# Mutations in a minibinder against a bacterial anti-sigma factor antagonist

Target, a bacterial anti-sigma factor antagonist: MERGNQGAVRVLALDGYLDAHTAPHFENAIQEEMQGGNLNMVADCGRLTYISSAGLGVFMSFIEEIRDAGGDIKLAAISPKVYQVFEVLGFPALFDILDTVEAAAAKFAEGGRKEF

Starting binder, 72 residues: SLRKFLVFLVKRIMMGEDPEEAIRELIKEVPFEELKAQHEFGKGKFPSSPYLRRNVQLFVKLAGEEIKRQSN

The predicted pose of the binder on its target:
């Protein structure tokens, strides 16, 4: 799984399928970021073509712990087809979902200095 | 906040729990001051998902009953 940065925010790029077979890779990436002290993450969904309930479960498994520690996982660039899956379980009410990785990363600095 | 409540509820439902049972367990575990705060947020917020909206409405109803019970 590809990883990068948008400033101080970690970007986890999802590619292709997020299902029971591939979910462990995403779980491991989140765990590694948390162990490294990186609590502000964006899931880049720009290349995500399919997500199952097991894939949705990865987000639910970590989000409480991450938010309790002062971090978050935000989502970016979700296609209309994949968005319908997120919408069924109400993820738009649970997570910040933005059109771009840049916009999602900027949400972490809402009270910050990015405007000046 | 309502978002924290919704995360808790969705997680338990995805694990196969009955929504009403999950809500009643949440109400029993949350400190009274937090229950009052979540009840107020739930009255003003309605998710776009019909499934979540129904469960938020159920939470508001059951939380309100418990708040009345503890306030007497």
């Amino acid at each position: 799984m590809e990883r990068g940065n948008q400033g101080a925010v970690r970007v986890l790029a999802l590619d292709g399928y997020l299902d029971a077979h591939t979910a462990p890779h995403f779980e491991n990436a989140i765990q590694e970021e948390m162990q490294g002290g990186n609590l502000n993450m964006v899931a880049d969904c720009g290349r995500l073509t399919y997500i199952s309930s097991a894939g949705l479960g990865v987000f639910m498994s970590f989000i409480e712990e991450i938010r309790d520690a002062g971090g978050d996982i935000k989502l970016a660039a979700i296609s209309p087809k994949v968005y319908q899956v997120f919408e069924v379980l109400g993820f738009p009410a649970l997570f910040d979902i933005l059109d771009t990785v840049e916009a999602a990363a900027a949400k972490f600095a809402e009270g910050g200095r990015k405007e000046f | 906040s309502l978002r924290k409540f919704l995360v808790f509820l969705v997680k338990r439902i995805m694990m196969g729990e009955d929504p009403e049972e999950a809500i009643r367990e949440l109400i029993k575990e949350v400190p009274f001051e937090e229950l009052k705060a979540q009840h107020e947020f739930g009255k003003g917020k309605f998710p776009s998902s019909p499934y979540l909206r129904r469960n938020v409405q159920l939470f508001v109803k059951l939380a309100g009953e418990e708040i009345k019970r503890q306030s007497n």

The site is a largely helical surface where the target's hydrophobic L56, M60, L89 and L94 lie beside the charged E64, R67, D68 and D96. Helix 1 of the starting binder covers the hydrophobic part with L6, V7, V10 and M14, while its R3, K4 and K11 form salt bridges with target D96, D68 and E64, respectively. From helix 4, binder L52 rests against target G90.

All structures and changes in binding described here come from computation, not measurement.

## 1. Y51M

Y51M likely favors complex formation. In helix 4 of the starting binder, Y51 only grazes target V88, whereas M51 packs against target L89. A slim, flexible side chain may reach this hydrophobic spot more easily than a rigid ring. Elsewhere, binder L2 gains a contact with F116, the target's last residue. The variant becomes the running best.

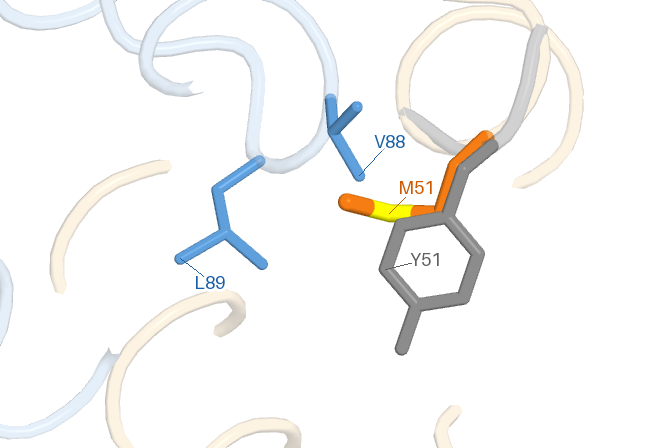
Y51M beside target V88 and L89, with the old side chain in gray, the new one in orange and target residues in blue. Each close-up shows one of several predicted models, with close polar atoms joined by dashes; the text goes by what most predictions agree on, which may be fewer bonds.

## 2. K11I

The K11I change is predicted to hurt binding severely. On helix 1, binder K11 lies against target M60 and pairs its charge with target E64. Isoleucine is shorter, branched and uncharged, so it cannot form that salt bridge. The variant cannot be placed reliably on the target, which leaves its contacts and the exact cause unknown. K11 stays.

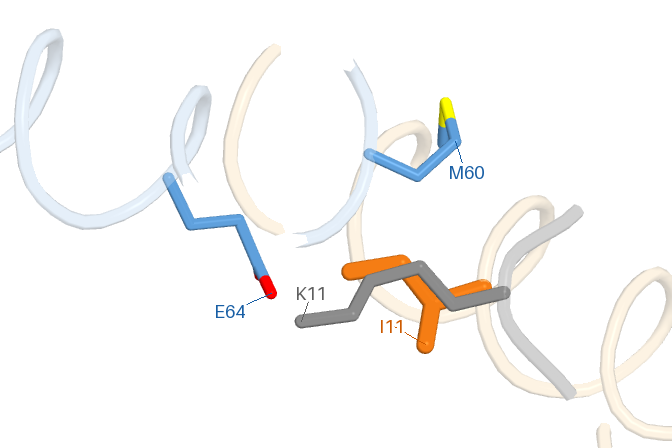
K11I, with the variant laid onto the earlier design's pose, near target M60 and E64.

## 3. L2Y

With L2Y in place, the modelled binder appears to roughly match the running best. Near the start of helix 1, binder L2 touches target F116, while the tyrosine finds no lasting partner. Binder S49 meanwhile gains a hydrogen bond to the backbone of target E87. The loss and gain may offset each other, or both may be minor. The mutation is not carried forward.

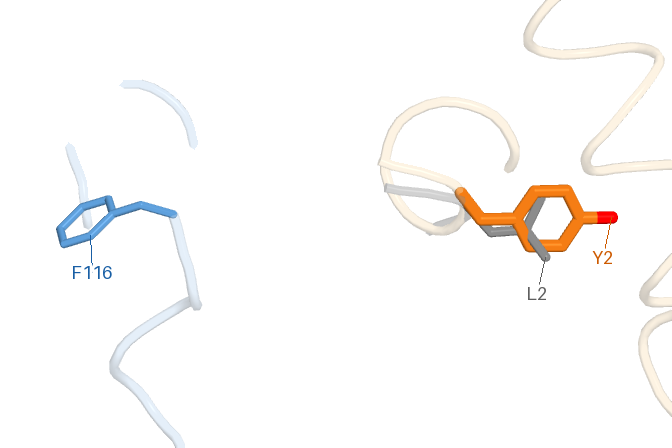
L2Y shown with target F116.

## 4. Q38M and K45F

Together, Q38M and K45F likely favor complex formation by a wide margin. Binder position 38, in helix 3, has no consistent target contact as either glutamine or methionine. At binder loop position 45, lysine packs against target F116, and phenylalanine reaches both F116 and A93. An aromatic ring is a natural partner for these nonpolar side chains.

Other contacts shift too. Binder F8 meets target E64, and binder S49 packs against target E87 and hydrogen bonds to its backbone. Binder R3 loses its hydrogen bonds to the backbone of target A93 and L94, along with its contact with F95. The contacts point toward F45, but neither mutation is tested alone, so the gain belongs to the pair. Both join M51 in the running best.

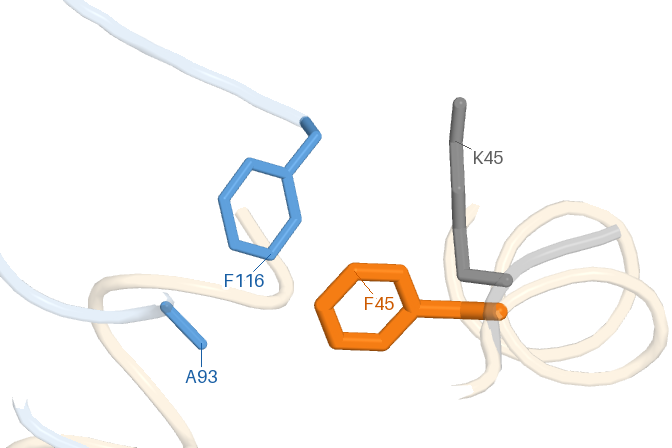
K45F shown with target A93 and F116.

## 5. L2Y

On this background, the L2Y change hurts predicted binding. Binder L2 now both packs against target F116 and shares a backbone hydrogen bond with it, whereas Y2 only brushes that residue. The binder also loses packing from F8 to target E64 and from S49 to target E87. Gains from binder R3 to target F95 and D96, and from binder L6 to target L94, apparently do not compensate.

A mutation that is neutral in round 3 thus carries a cost here, plausibly because the leucine has more to lose. L2 stays.

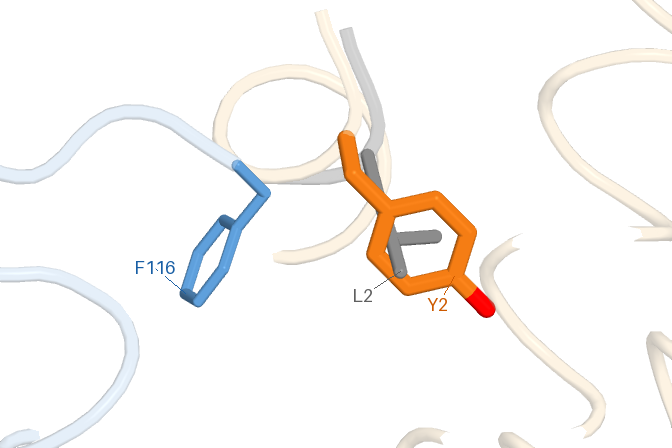
L2Y beside target F116.

## 6. K11F

With K11F in place, the binder is expected to fall far short of the running best. Binder F11 keeps the lysine's contact with target M60 and adds target S61. However, binder V10 parts from target L94, and target E87 loses a hydrogen bond from binder S48 and packing from binder S49.

K11 has no salt bridge in the running best at this stage, so a broken ion pair cannot explain the result. Taken with round 2, it suggests that a bulky hydrophobic residue here disturbs how the binder sits. The lysine is retained.

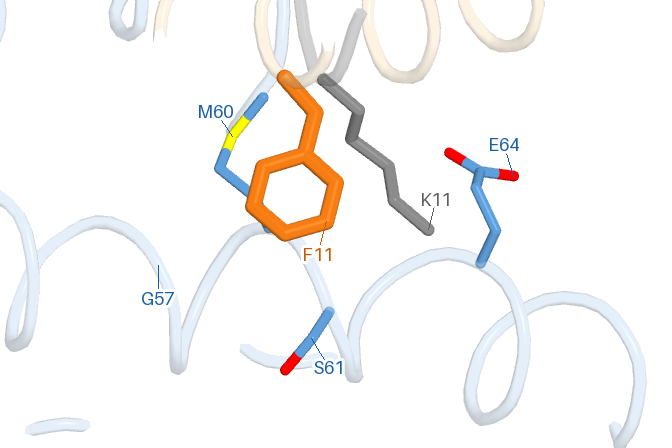
K11F shown with target G57, M60, S61 and E64.

## 7. F8L

F8L likely leaves complex formation about unchanged. Leucine at this helix 1 position lies against target E64, as phenylalanine does. Binder R3 gains a salt bridge with target D96, and binder K11 loses touch with target M60. The ring seems dispensable, perhaps because neither nonpolar side chain complements the glutamate's charge. The running best is unchanged.

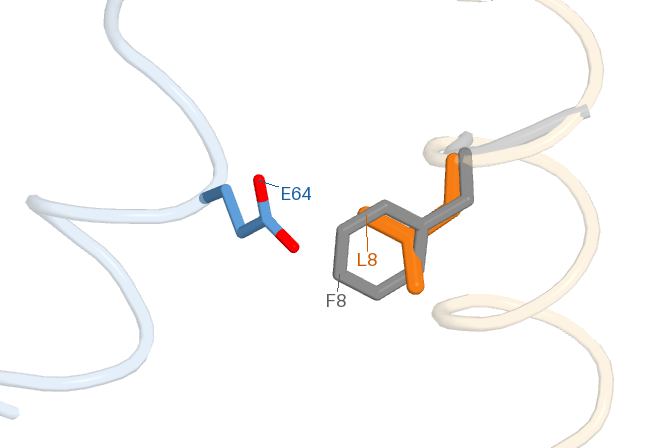
F8L shown with target E64.

## 8. M51L

The M51L change is computed to hurt binding. Binder M51 packs against target L89, but leucine only skims target V88, much as the original tyrosine does. Packing between binder S49 and target E87 also disappears. Hydrophobicity alone seems insufficient at this helix 4 position: of the three residues tried, only the unbranched methionine settles against L89. M51 stays.

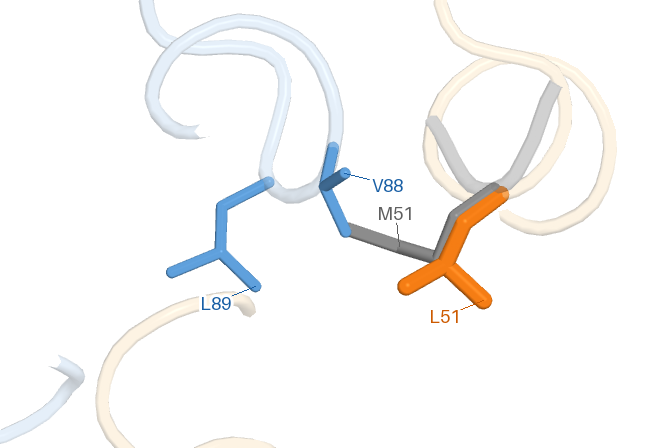
M51L shown with target V88 and L89.

## 9. F8R

With F8R in place, the binder is predicted to outbind the running best. Binder R8 preserves the packing against target E64 and adds a salt bridge to it. Binder K11 loses its contact with target M60, as it does in round 7. Since leucine makes little difference at position 8, the positive charge is the probable source of the gain. R8 is carried into the new running best.

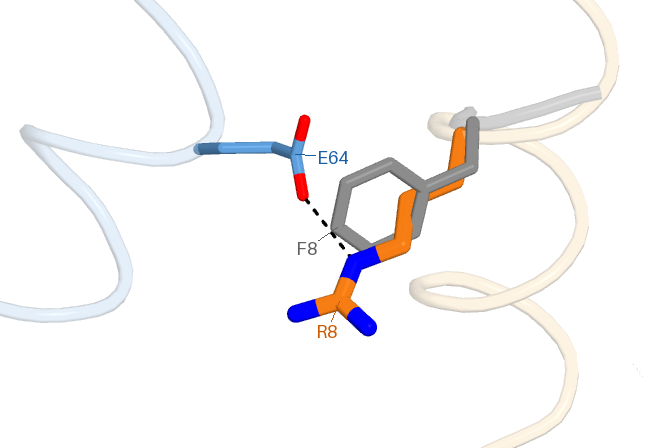
F8R shown with target E64.

## 10. F45W

F45W likely disfavors complex formation. Tryptophan in the binder loop touches the same target residues as phenylalanine, A93 and F116, and binder R3 gains a hydrogen bond to the backbone of target L94. These contacts do not explain the decline, although the larger ring may fit less comfortably. F45 is kept.

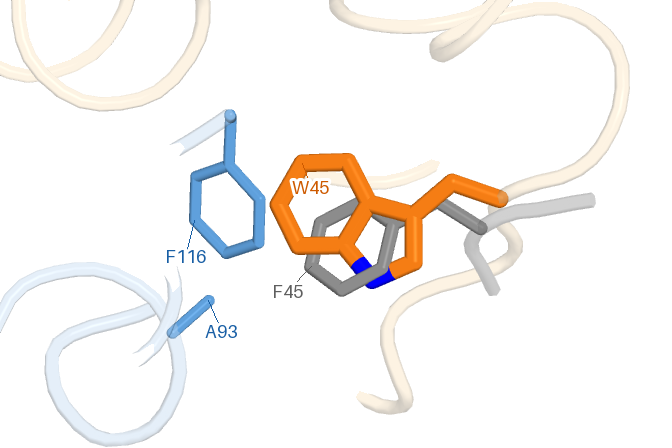
F45W shown with target A93 and F116.

## 11. S1F

The S1F change sharply hurts predicted binding. At the binder's N-terminus, serine and phenylalanine alike make only glancing contact with target E115 and F116. No other contact changes, so the modelled interface offers no clear reason for so large a loss. S1 stays.

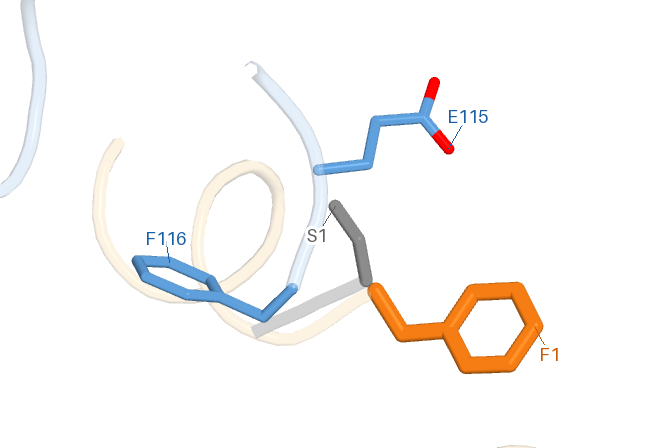
S1F shown with target E115 and F116.

## 12. G42A

With G42A in place, computed binding is about level with that of the running best. Binder position 42 lies in helix 3 and has no stable target contact before or after. Binder S1 gains packing against target E115, while binder R3 loses its packing and backbone hydrogen bond with target K114. Alanine generally suits a helix better than glycine, but no benefit shows here, and the mutation is not adopted.

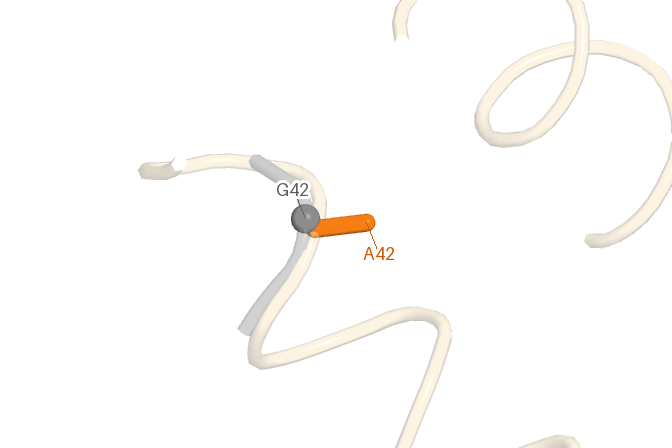
G42A, with no target residue close enough to be drawn.

## 13. S1F and R3Y

S1F and R3Y together likely disfavor complex formation strongly. In the running best, binder R3 on helix 1 forms a salt bridge with target D96, hydrogen bonds to the backbone of target K114, and packs against target L94, K114 and F116. Binder S1 only skirts the target's C-terminus.

The double mutant has no trustworthy bound arrangement to compare with this. Tyrosine cannot supply the salt bridge, but S1F alone already causes a large predicted loss, so the effect of R3Y is unresolved. Neither is kept.

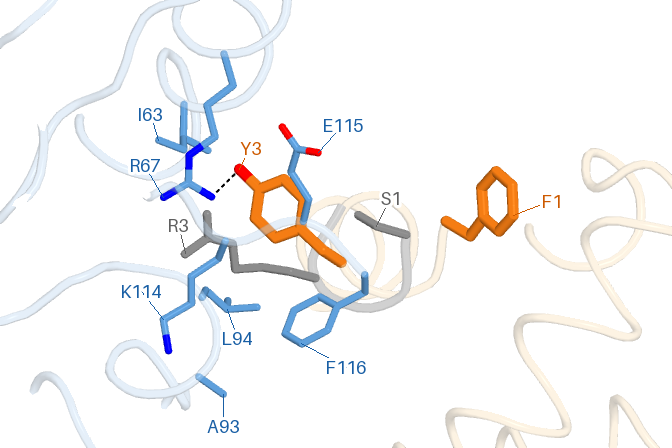
R3Y and S1F shown with target I63, R67, A93, L94, K114, E115 and F116.

## 14. S1M and L52H

The combined S1M and L52H change is predicted to hurt binding greatly. Binder M1 stays at the fringe of target E115 and F116, and binder H52 in helix 4 rests on target G90 as leucine does. Binder R3 loses its hold on target K114, and binder F45 separates from target F116, although binder K11 regains its packing with target M60 and salt bridge with target E64.

A large hydrophobic first residue may be unfavorable, as in round 11, or the more polar histidine may suit G90 poorly. This round cannot separate the two, and both are dropped.

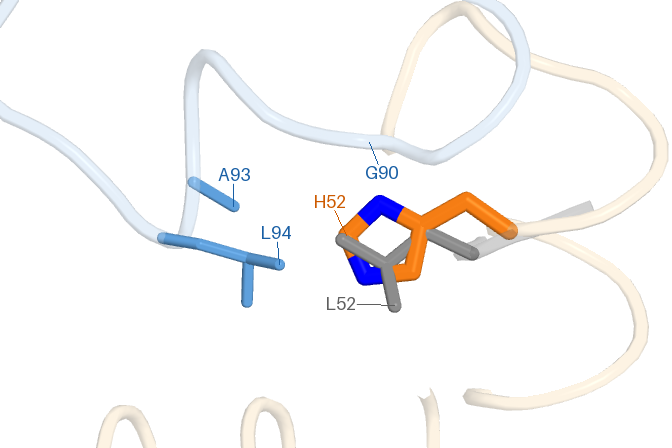
L52H shown with target G90, A93 and L94.

## 15. R3F

With R3F in place, the modelled binder appears to underperform the running best. Binder R3 sits near the like charges of target R67 and R113, a possible repulsion that phenylalanine removes. F3 packs against target I63, R67, L94 and F116 and makes a backbone hydrogen bond with F116. Binder K4, V7 and K11 also add packing.

However, the salt bridge to target D96 and the contacts with target K114 are gone. So are the links from binder V10, F45 and S48 to target L94, A93 and E87, respectively. These interactions seem to be worth more than the added packing, and R3 stays.

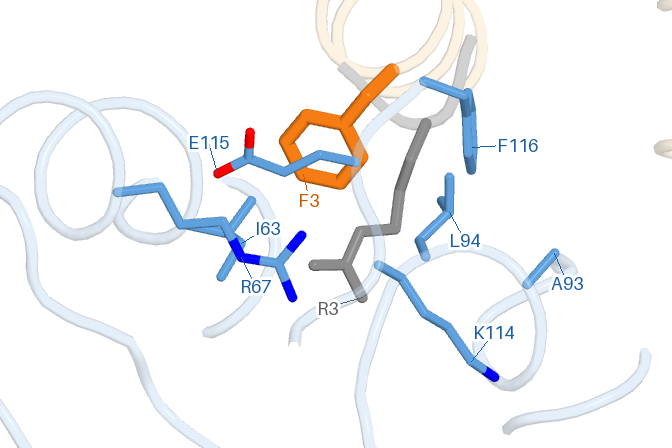
R3F shown with target I63, R67, A93, L94, K114, E115 and F116.

## 16. S49Y

S49Y likely disfavors complex formation. In the binder loop before helix 4, S49 packs against target E87 and hydrogen bonds to the backbone of target E87 and V88. Tyrosine spreads across target E87, G90, P92 and A93 but makes neither bond, and neighboring binder S48 loses its own hydrogen bond to E87.

Binder K4, V10 and K11 gain packing, while binder R3 and F45 lose packing with target K114 and A93, respectively. The small serine probably lets the loop approach closely enough for hydrogen bonds that broader contact does not replace. S49 is retained.

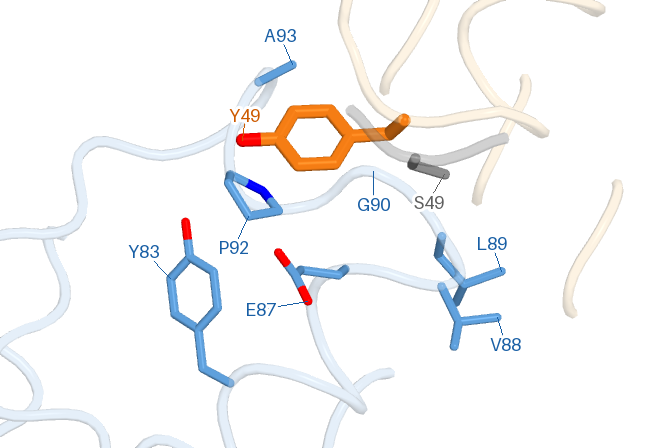
S49Y shown with target Y83, E87, V88, L89, G90, P92 and A93.

## The final design

The best design overall comes from round 9 and carries Y51M, Q38M, K45F and F8R. Its predicted binding is far better than that of the start, and its interface is modelled with confidence.

Final binder: SLRKFLVRLVKRIMMGEDPEEAIRELIKEVPFEELKAMHEFGKGFFPSSPMLRRNVQLFVKLAGEEIKRQSN

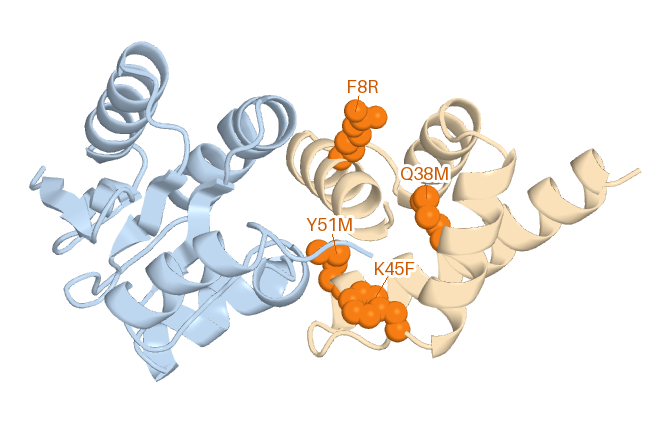
The whole final complex, with the target in pale blue, the binder in pale orange and the side chains that differ from the start as orange spheres.

## What this target wants from a binder

The predictions favor a hydrophobic helix face bordered by positive charges. Binder V7, V10 and M14 cover the target patch formed by L56, M60, L89 and L94, although no round varies them. Around that patch, binder R3, K4 and R8 pair with target D96, D68 and E64. Arginine is preferred to phenylalanine at both positions 3 and 8.

Beyond helix 1, the predictions favor closely matched size and shape. Binder position 51 does best with a flexible methionine against target L89, next to binder L52 on target G90. Phenylalanine at binder position 45, introduced together with M38, covers target A93 and F116 and is preferred to tryptophan. Binder L2 and F41 also pack against F116. The small, polar binder S48 and S49 supply hydrogen bonds around target E87 and V88.

The predictions disfavor isoleucine or phenylalanine in place of binder K11, and phenylalanine in place of binder S1, even though neither original residue makes a firm contact in the final complex. They also argue against tyrosine at binder positions 2 and 49, leucine at 51, and the S1M and L52H pair. At this site, trading a salt bridge or hydrogen bond for extra aromatic packing tends to weaken predicted binding.